# Editing a minibinder against a PhoU domain-containing protein

The target was a bacterial PhoU domain-containing protein: MTQITVNQKSFKSETTEFAKEATLNEVLDLILDEVGENEIITNIQINGQDIAIDEEEKYLAGQFQDYDKIDFTLQSSLELAYEALESCNSYIDVVIEKIQLMSDLYQSNKAGEANEIFGEVIEIMDLFVQLISKITKTIRTHLGEAFQKSNTIQKLEIHLLSVLKALVPAKEKDDIIMLCDLLEYELVDNLTQWKIKAIPELKNQKQA

The starting minibinder, and first baseline, was: MSKKKEMSYVKKMMYNVLKKLYGGDEEEEEERRKEFLEALKKDNISDEDFQELILFLKREIIQYLKPESRK

Computed backbone of the complex, before any changes:
Amino acid sequence: MTQITVNQKSFKSETTEFAKEATLNEVLDLILDEVGENEIITNIQINGQDIAIDEEEKYLAGQFQDYDKIDFTLQSSLELAYEALESCNSYIDVVIEKIQLMSDLYQSNKAGEANEIFGEVIEIMDLFVQLISKITKTIRTHLGEAFQKSNTIQKLEIHLLSVLKALVPAKEKDDIIMLCDLLEYELVDNLTQWKIKAIPELKNQKQA
Amino acid sequence: MSKKKEMSYVKKMMYNVLKKLYGGDEEEEEERRKEFLEALKKDNISDEDFQELILFLKREIIQYLKPESRK
């Protein structure tokens, strides 16, 4: 008999019944329908073991009764958004440090290593722009009309787009001087302004 | 932690949070993309549609800049 808990507590639905052949995903969907749209799953534990996010689909496709114990960790999407926003300060510090490393490697004629770091910076920026957008949307959705638009954030979004546009010809022409200037000064300034101004601004909306 | 492992950790943390915030609803994401494309045809773009446009453009450029963009 499979034990199902939510946040390490017995799931106490008066109306939720699970078919014997239900997949774990179907069980999760029924639980999420019961608890409301603002709750999201942040962890799945099966038989006492946390499941890696890239393995969750495999387990969700299986029948839930194949497991002895299942715990779902649910969290408010707003709480997760503010936690993620706080963590962005550390992510920005890492990116800025990597940009400096990349520039030092270019100046030392280690272009292969520098290009590898450039690729890593681009991959992180892809995640960063998506994460910031989703965090902002989550906060805006919860605050509705109370959400205060930010001229600072808008300027930073447009500036980042202009930096990314300029990186294309710099990279295509292998213009290392321009590439480093764009990253060390323009991108770093953009990220620093996120850390100093934009992130605190978003955090302050939490109480509006 | 080494600089390389630190970057990998940051990428994993950001990816995990992003995935959780989306909730894995791929149909909802596809619907928003269609709404965004329809908004581009109008003369008047809302603030939300403008932010989606900026994000879309940034991600298109980023995909081009990625090491594997020319597979």
């Amino acid at each position: 008999m499979t034990q199902i808990t939510v946040n390490q507590k017995s799931f106490k639905s008066e109306t939720t019944e699970f078919a014997k052949e239900a997949t774990l995903n179907e069980v999760l969907d029924l639980i999420l329908d019961e608890v409301g749209e603002n709750e999201i799953i942040t962890n799945i534990q099966i038989n006492g073991q946390d499941i890696a996010i890239d393995e969750e689909e495999k387990y969700l496709a299986g029948q839930f009764q194949d497991y002895d114990k299942i715990d779902f960790t649910l969290q408010s999407s707003l709480e997760l958004a503010y936690e993620a926003l706080e963590s962005c300060n550390s992510y920005i510090d890492v990116v800025i440090e990597k940009i400096q490393l990349m520039s030092d490697l270019y100046q030392s004629n280690k272009a292969g290593e520098a290009n590898e770091i450039f690729g890593e910076v681009i991959e992180i920026m892809d995640l960063f722009v998506q994460l910031i957008s989703k965090i902002t949307k989550t906060i805006r959705t919860h605050l509705g009309e109370a959400f205060q638009k930010s001229n600072t954030i808008q300027k930073l979004e447009i500036h980042l787009l202009s930096v990314l546009k300029a990186l294309v010809p710099a990279k295509e022409k292998d213009d290392i001087i321009m590439l480093c200037d764009l990253l060390e000064y323009e991108l770093v300034d953009n990220l620093t302004q996120w850390k100093i101004k934009a992130i605190p601004e978003l955090k302050n909306q939490k109480q509006a | 932690m080494s600089k390389k492992k630190e970057m990998s950790y940051v990428k994993k943390m950001m990816y995990n949070v992003l995935k959780k915030l989306y909730g894995g609803d791929e149909e909802e994401e596809e619907e928003r993309r269609k709404e965004f494309l329809e908004a581009l045809k109008k003369d008047n773009i809302s603030d939300e549609d403008f932010q989606e446009l900026i994000l879309f453009l940034k991600r298109e450029i980023i995909q081009y800049l990625k090491p594997e963009s020319r597979k």

Every structure and every effect on binding described here is a computational prediction rather than a measurement.

1. Against the baseline, K4E/E48Q/E52Y/L55R was predicted to leave a much poorer binder. In the baseline, binder E48 and E52 formed salt bridges with target R140 and K137, L55 lay against target V129 and S133, and K4 only grazed the target. Losing those charge pairs may have mattered, but the variant had no reliable pose to inspect.

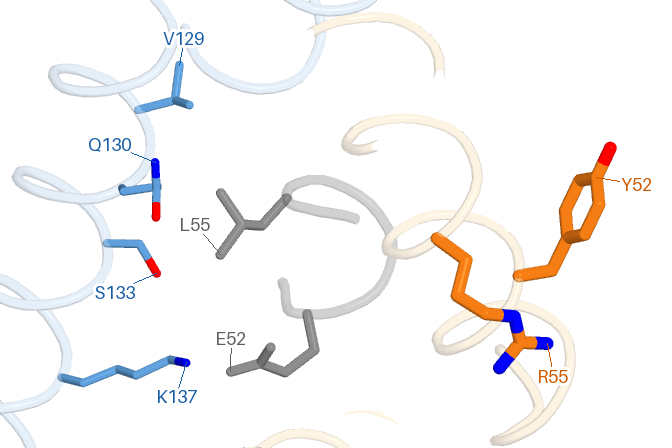
E52Y/L55R overlaid on the baseline pose near target V129, S133 and K137, with old side chains gray, new ones orange and target residues blue. Only one of the repeated predictions is pictured each time, with dashes for its possible hydrogen bonds; some don't hold up in repeat predictions, and the text doesn't count them.

2. In the model, the V17T/L21A/D47R/I62V form performed far worse than the baseline. Binder V17 had touched target L131, L21 had met L80 and K134, and I62 had met D126, V129 and L164. Each became smaller or more polar, while D47R put a positive charge opposite target K149. Any of these could have unsettled the pose.

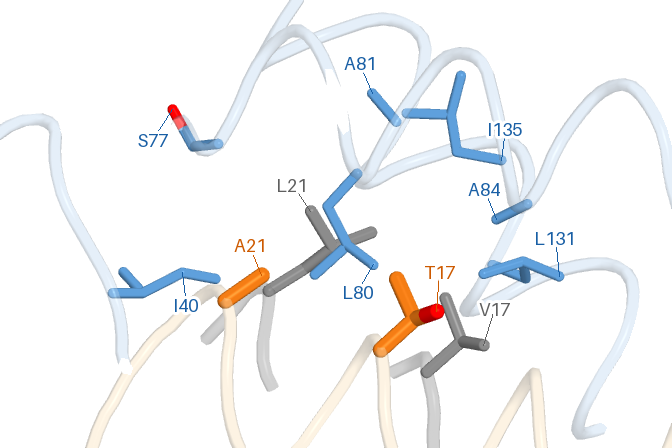
L21A/V17T beside target L80, A81, A84 and L131.

3. There was reason to expect that E48K/I61K made binding weaker. One edit reversed the charge facing target R140; the other put lysine where isoleucine had rested on target L164 and K165. Repulsion was plausible at both sites, though the new placement was uncertain.

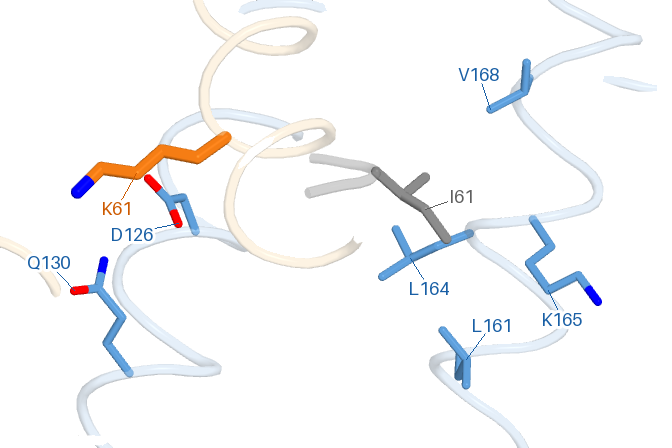
I61K overlaid on the baseline pose near target L161, L164 and K165.

4. The L55Y/I62Y change was predicted to hurt binding badly. Both binder residues, on its fourth helix, had leaned on target V129, with I62 also reaching D126 and L164. An aromatic ring might have crowded that spot, but with no dependable pose, neither tyrosine could be singled out.

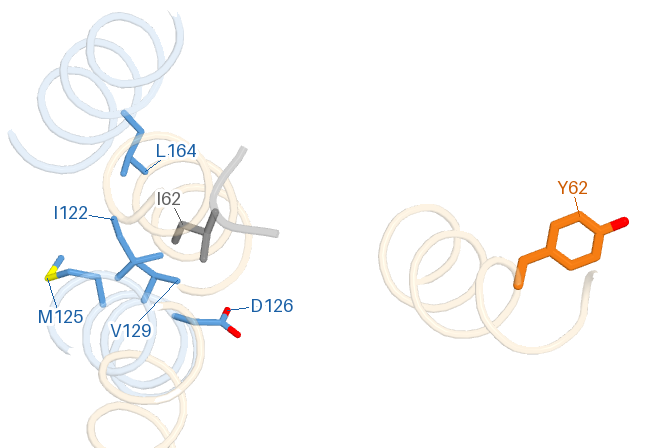
I62Y overlaid on the baseline pose near target D126, V129 and L164.

5. K11E/D47L in the binder greatly weakened predicted binding, and no clear pose emerged. K11 had paired with target E123 and lain across I124 and L127, so glutamate probably set acid against acid. D47L also gave up the salt bridge to target K149.

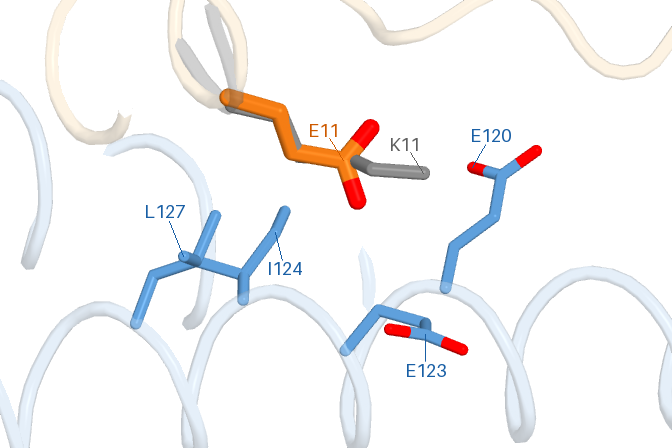
K11E beside target E123, I124 and L127.

6. Compared with the baseline, M14R/L18I/E48R/L55G was predicted to yield a far poorer binder, with no settled pose. Binder M14, on the second helix, had nestled among target Y91, L127, F128 and L131, an oily patch likely to reject a charge. The other edits reshaped the contact with target Q130, reversed the charge facing R140 and removed the side chain covering V129 and S133.

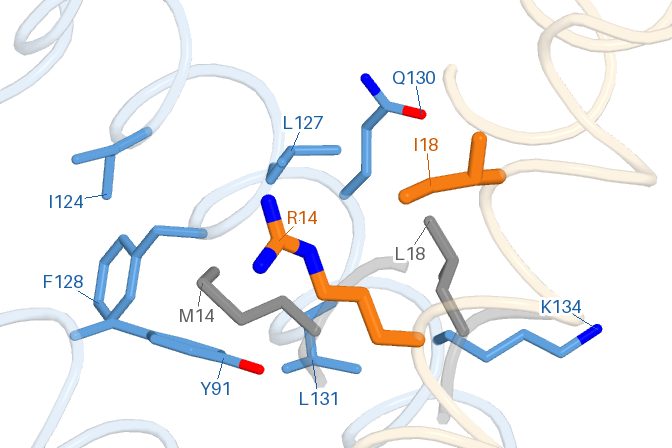
M14R/L18I among target Y91, L127, F128, Q130 and L131.

7. The M14I/Y22P form was computed to perform on a par with the baseline. Isoleucine kept target Y91, L127 and L131 but lost F128, suggesting that the patch tolerated another hydrophobic shape. Proline largely let go of target K134, while binder L18 and L21 gained backbone hydrogen bonds to it, perhaps compensating. Neither edit was kept.

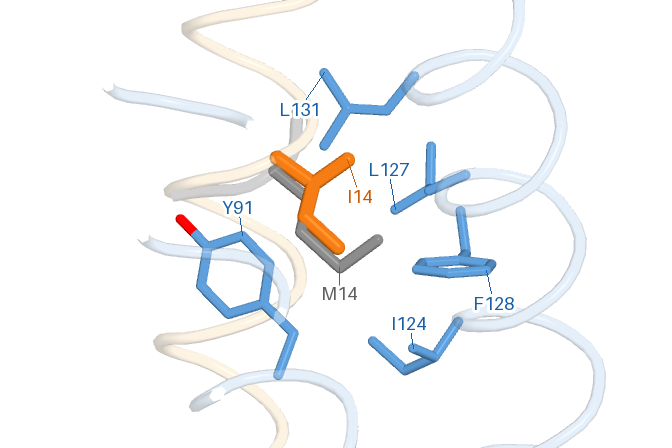
M14I among target Y91, L127, F128 and L131.

8. E6L/L65G was expected to make binding much weaker, and left the pose unresolved. Leucine removed an acid that sat by target V94, uncomfortably close to E97. Glycine, however, stripped away the side chain covering target I122, L167 and V168, and it tends to loosen helices, making it the likelier cause.

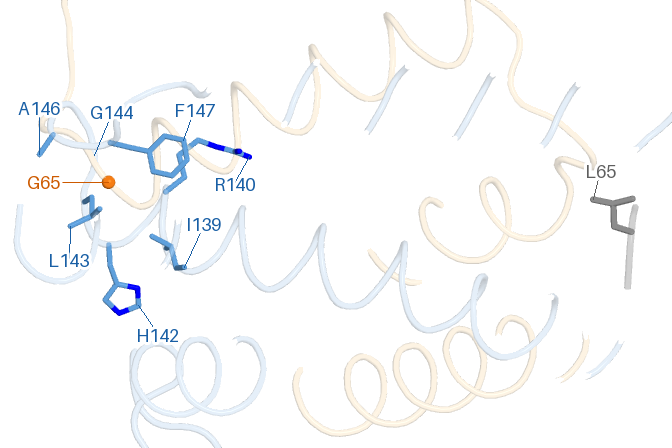
L65G overlaid on the baseline pose, with target I139, R140, L143 and F147 drawn.

9. The M14P/Y15F/I62L/R70K change hurt modelled binding severely. Binder Y15 and R70 had made little contact, whereas M14 and I62 sat on the target's hydrophobic patches. Proline could have both broken the helix and uncovered target Y91 and F128. Without a credible pose, the subtler I62L could not be judged.

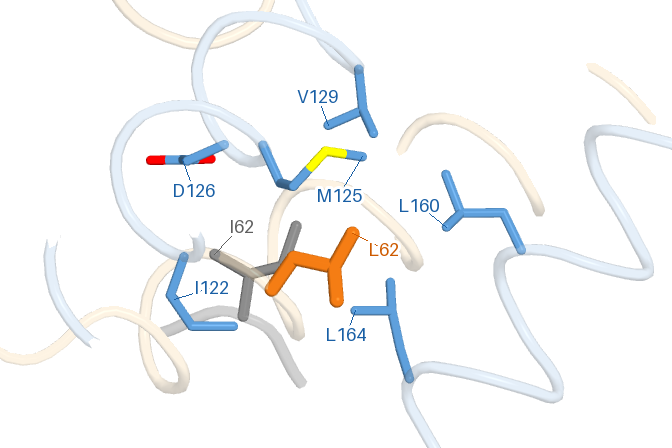
I62L overlaid on the baseline pose near target D126, V129 and L164.

10. E6W/Y22E/E48A/R59P in the binder sharply weakened predicted binding and gave no trustworthy pose. R59 had formed a salt bridge with target D126 and a hydrogen bond with Q130; proline could make neither and probably distorted the fourth helix. The other edits added bulk by target V94, took a ring off K134 and removed the acid facing R140.

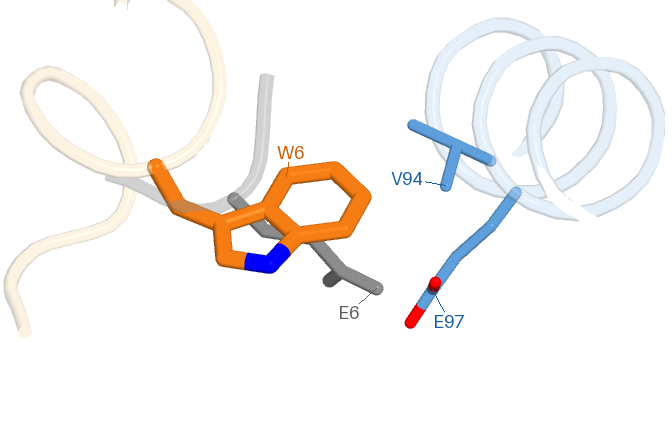
E6W beside target V94 and E97.

11. Against the baseline, V17A/F50Y/E52A/L55R was predicted to leave binding about unchanged. Arginine traded contact with target V129 for a hydrogen bond to S133. Binder A17 scarcely reached target L131, position 50 stayed marginal, and the salt bridges to target K137 and K149 disappeared. Those pairs thus seemed dispensable here, and L55R seemed insufficient to explain the first variant. The baseline stayed.

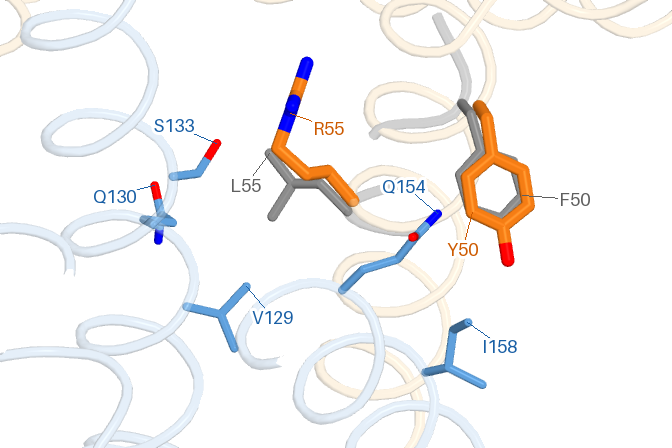
L55R/F50Y near target V129, S133, Q154 and I158.

12. The L18A/E48Q/L55Y/R59M form performed far below the baseline in prediction, with no convincing pose. Binder L18 and R59 had both touched target Q130, and methionine could not replace the salt bridge to D126. Losing these contacts and the pairing with target R140 might have explained the drop; the tyrosine's part could not be separated.

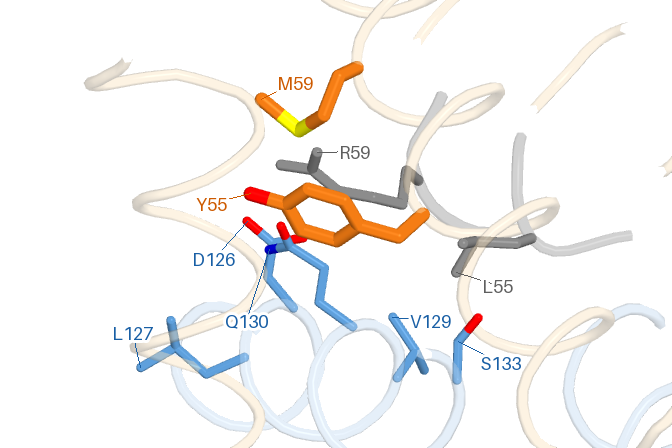
L55Y/R59M overlaid on the baseline pose near target D126, V129, Q130 and S133.

13. There was reason to expect that E6Q/L55Y made binding stronger. Glutamine kept contact with target V94 without the like charge beside E97, and tyrosine still covered target V129 and S133. Elsewhere, binder E28 paired with target K134, R32 hydrogen-bonded to S133, and I54 reached L161. Either edit could have supplied the gain, but the earlier losses with L55Y now seemed to reflect its companions. This variant became the baseline.

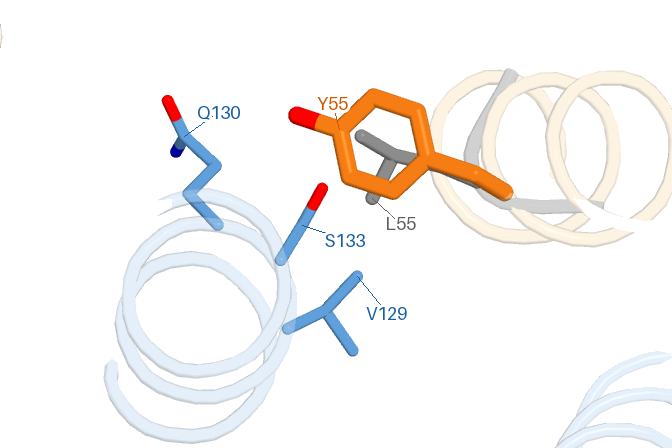
L55Y beside target V129, Q130 and S133.

14. The K4Y/K11Q change was predicted to help binding. Binder position 4, previously almost out of contact, now rested its ring on target I53 and D54. Glutamine kept target L127 but lost I124 and the salt bridge to E123, which binder K66 took up. Binder Y15 also reached L127, while K3, Q6 and M7 lost contacts with target V94 or K98. Unlike glutamate, a neutral residue at 11 was apparently acceptable. Both edits were carried forward.

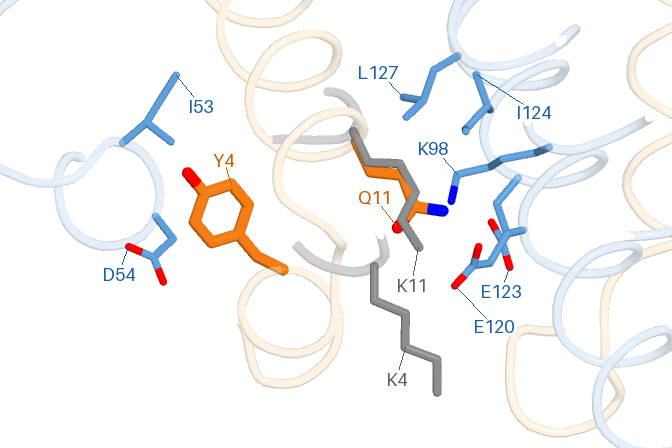
K11Q/K4Y with target I53, D54, E123 and L127.

15. I62A/K66I in the binder greatly weakened predicted binding, leaving no firm pose. Alanine probably left a gap over target V129 and L164, while isoleucine at 66 gave up the salt bridges to target E123 and D126. This pair alone could not show which loss counted.

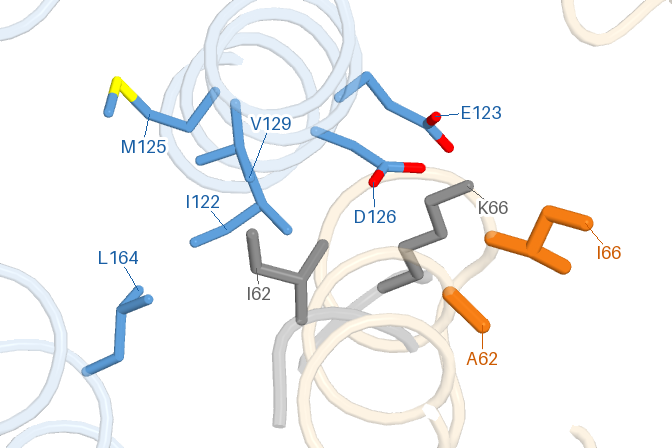
I62A/K66I overlaid on the baseline pose near target E123, D126, V129 and L164.

16. Against the baseline, M1R/K20R/F36L/K66I was predicted to leave a better binder. K20 had touched only target T42; arginine hydrogen-bonded to the backbone of target I41 and T42, lay against I53 and L80, and paired with E56. Binder R1 and L36 made little or no contact, so R20 was the likeliest contributor, though it was never isolated. I66 kept contact with target E123 without the salt bridges, which pointed to I62A as the previous variant's problem. Binder Q11 gained a hydrogen bond to E123, while E28 and R32 lost their bonds to the target. All four edits were kept.

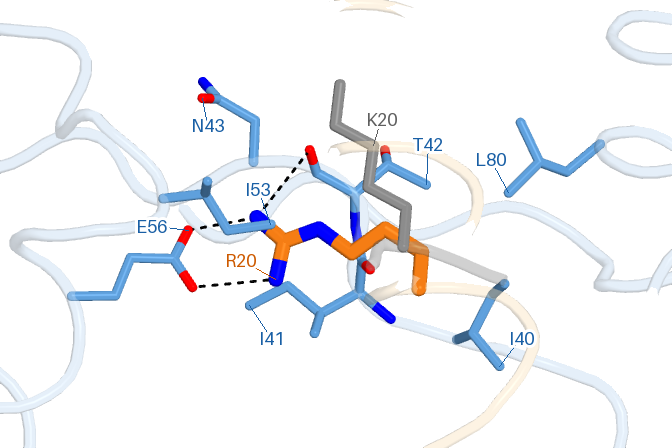
K20R among target I41, T42, I53, E56 and L80.

That last variant was the best overall, with a confidently modelled interface and far better predicted binding than the start. It carried M1R/K4Y/E6Q/K11Q/K20R/F36L/L55Y/K66I: RSKYKQMSYVQKMMYNVLKRLYGGDEEEEEERRKELLEALKKDNISDEDFQELIYFLKREIIQYLIPESRK

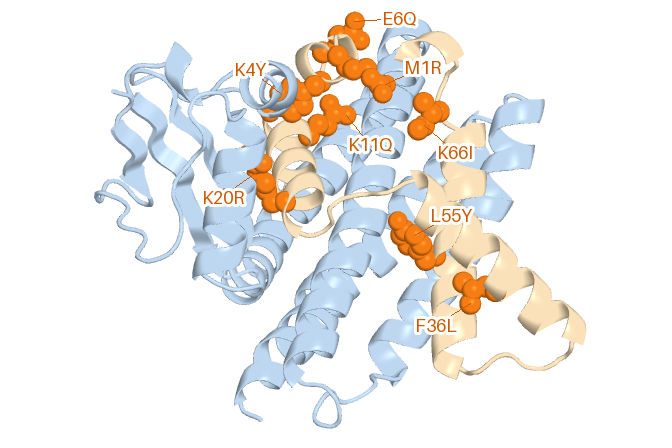
The final complex, with the target pale blue, the binder pale orange and side chains that differ from the start as orange spheres.

The predictions favored two binder helices with hydrophobic faces. On one, position 14 suited methionine or isoleucine against target Y91, L127 and L131, flanked by V10, L18 and L21. On the other, I61, I62 and L65 covered target I122, V129, L164 and V168. Every variant that altered one of those three fared worse, although always alongside other edits.

Around this core, the predictions favored arginine at binder position 20 for the target's strand backbone and E56, and positive side chains at 58 and 59 for target E157 and D126. Tyrosines at 4 and 55 and neutral glutamines at 6 and 11 came with gains, while the salt bridges from 47, 52 and 66 appeared expendable. The changes to avoid were proline or glycine within the contact helices, charges or gaps on the hydrophobic patches, and like charges facing each other, such as an acid at 11 or a base at 48.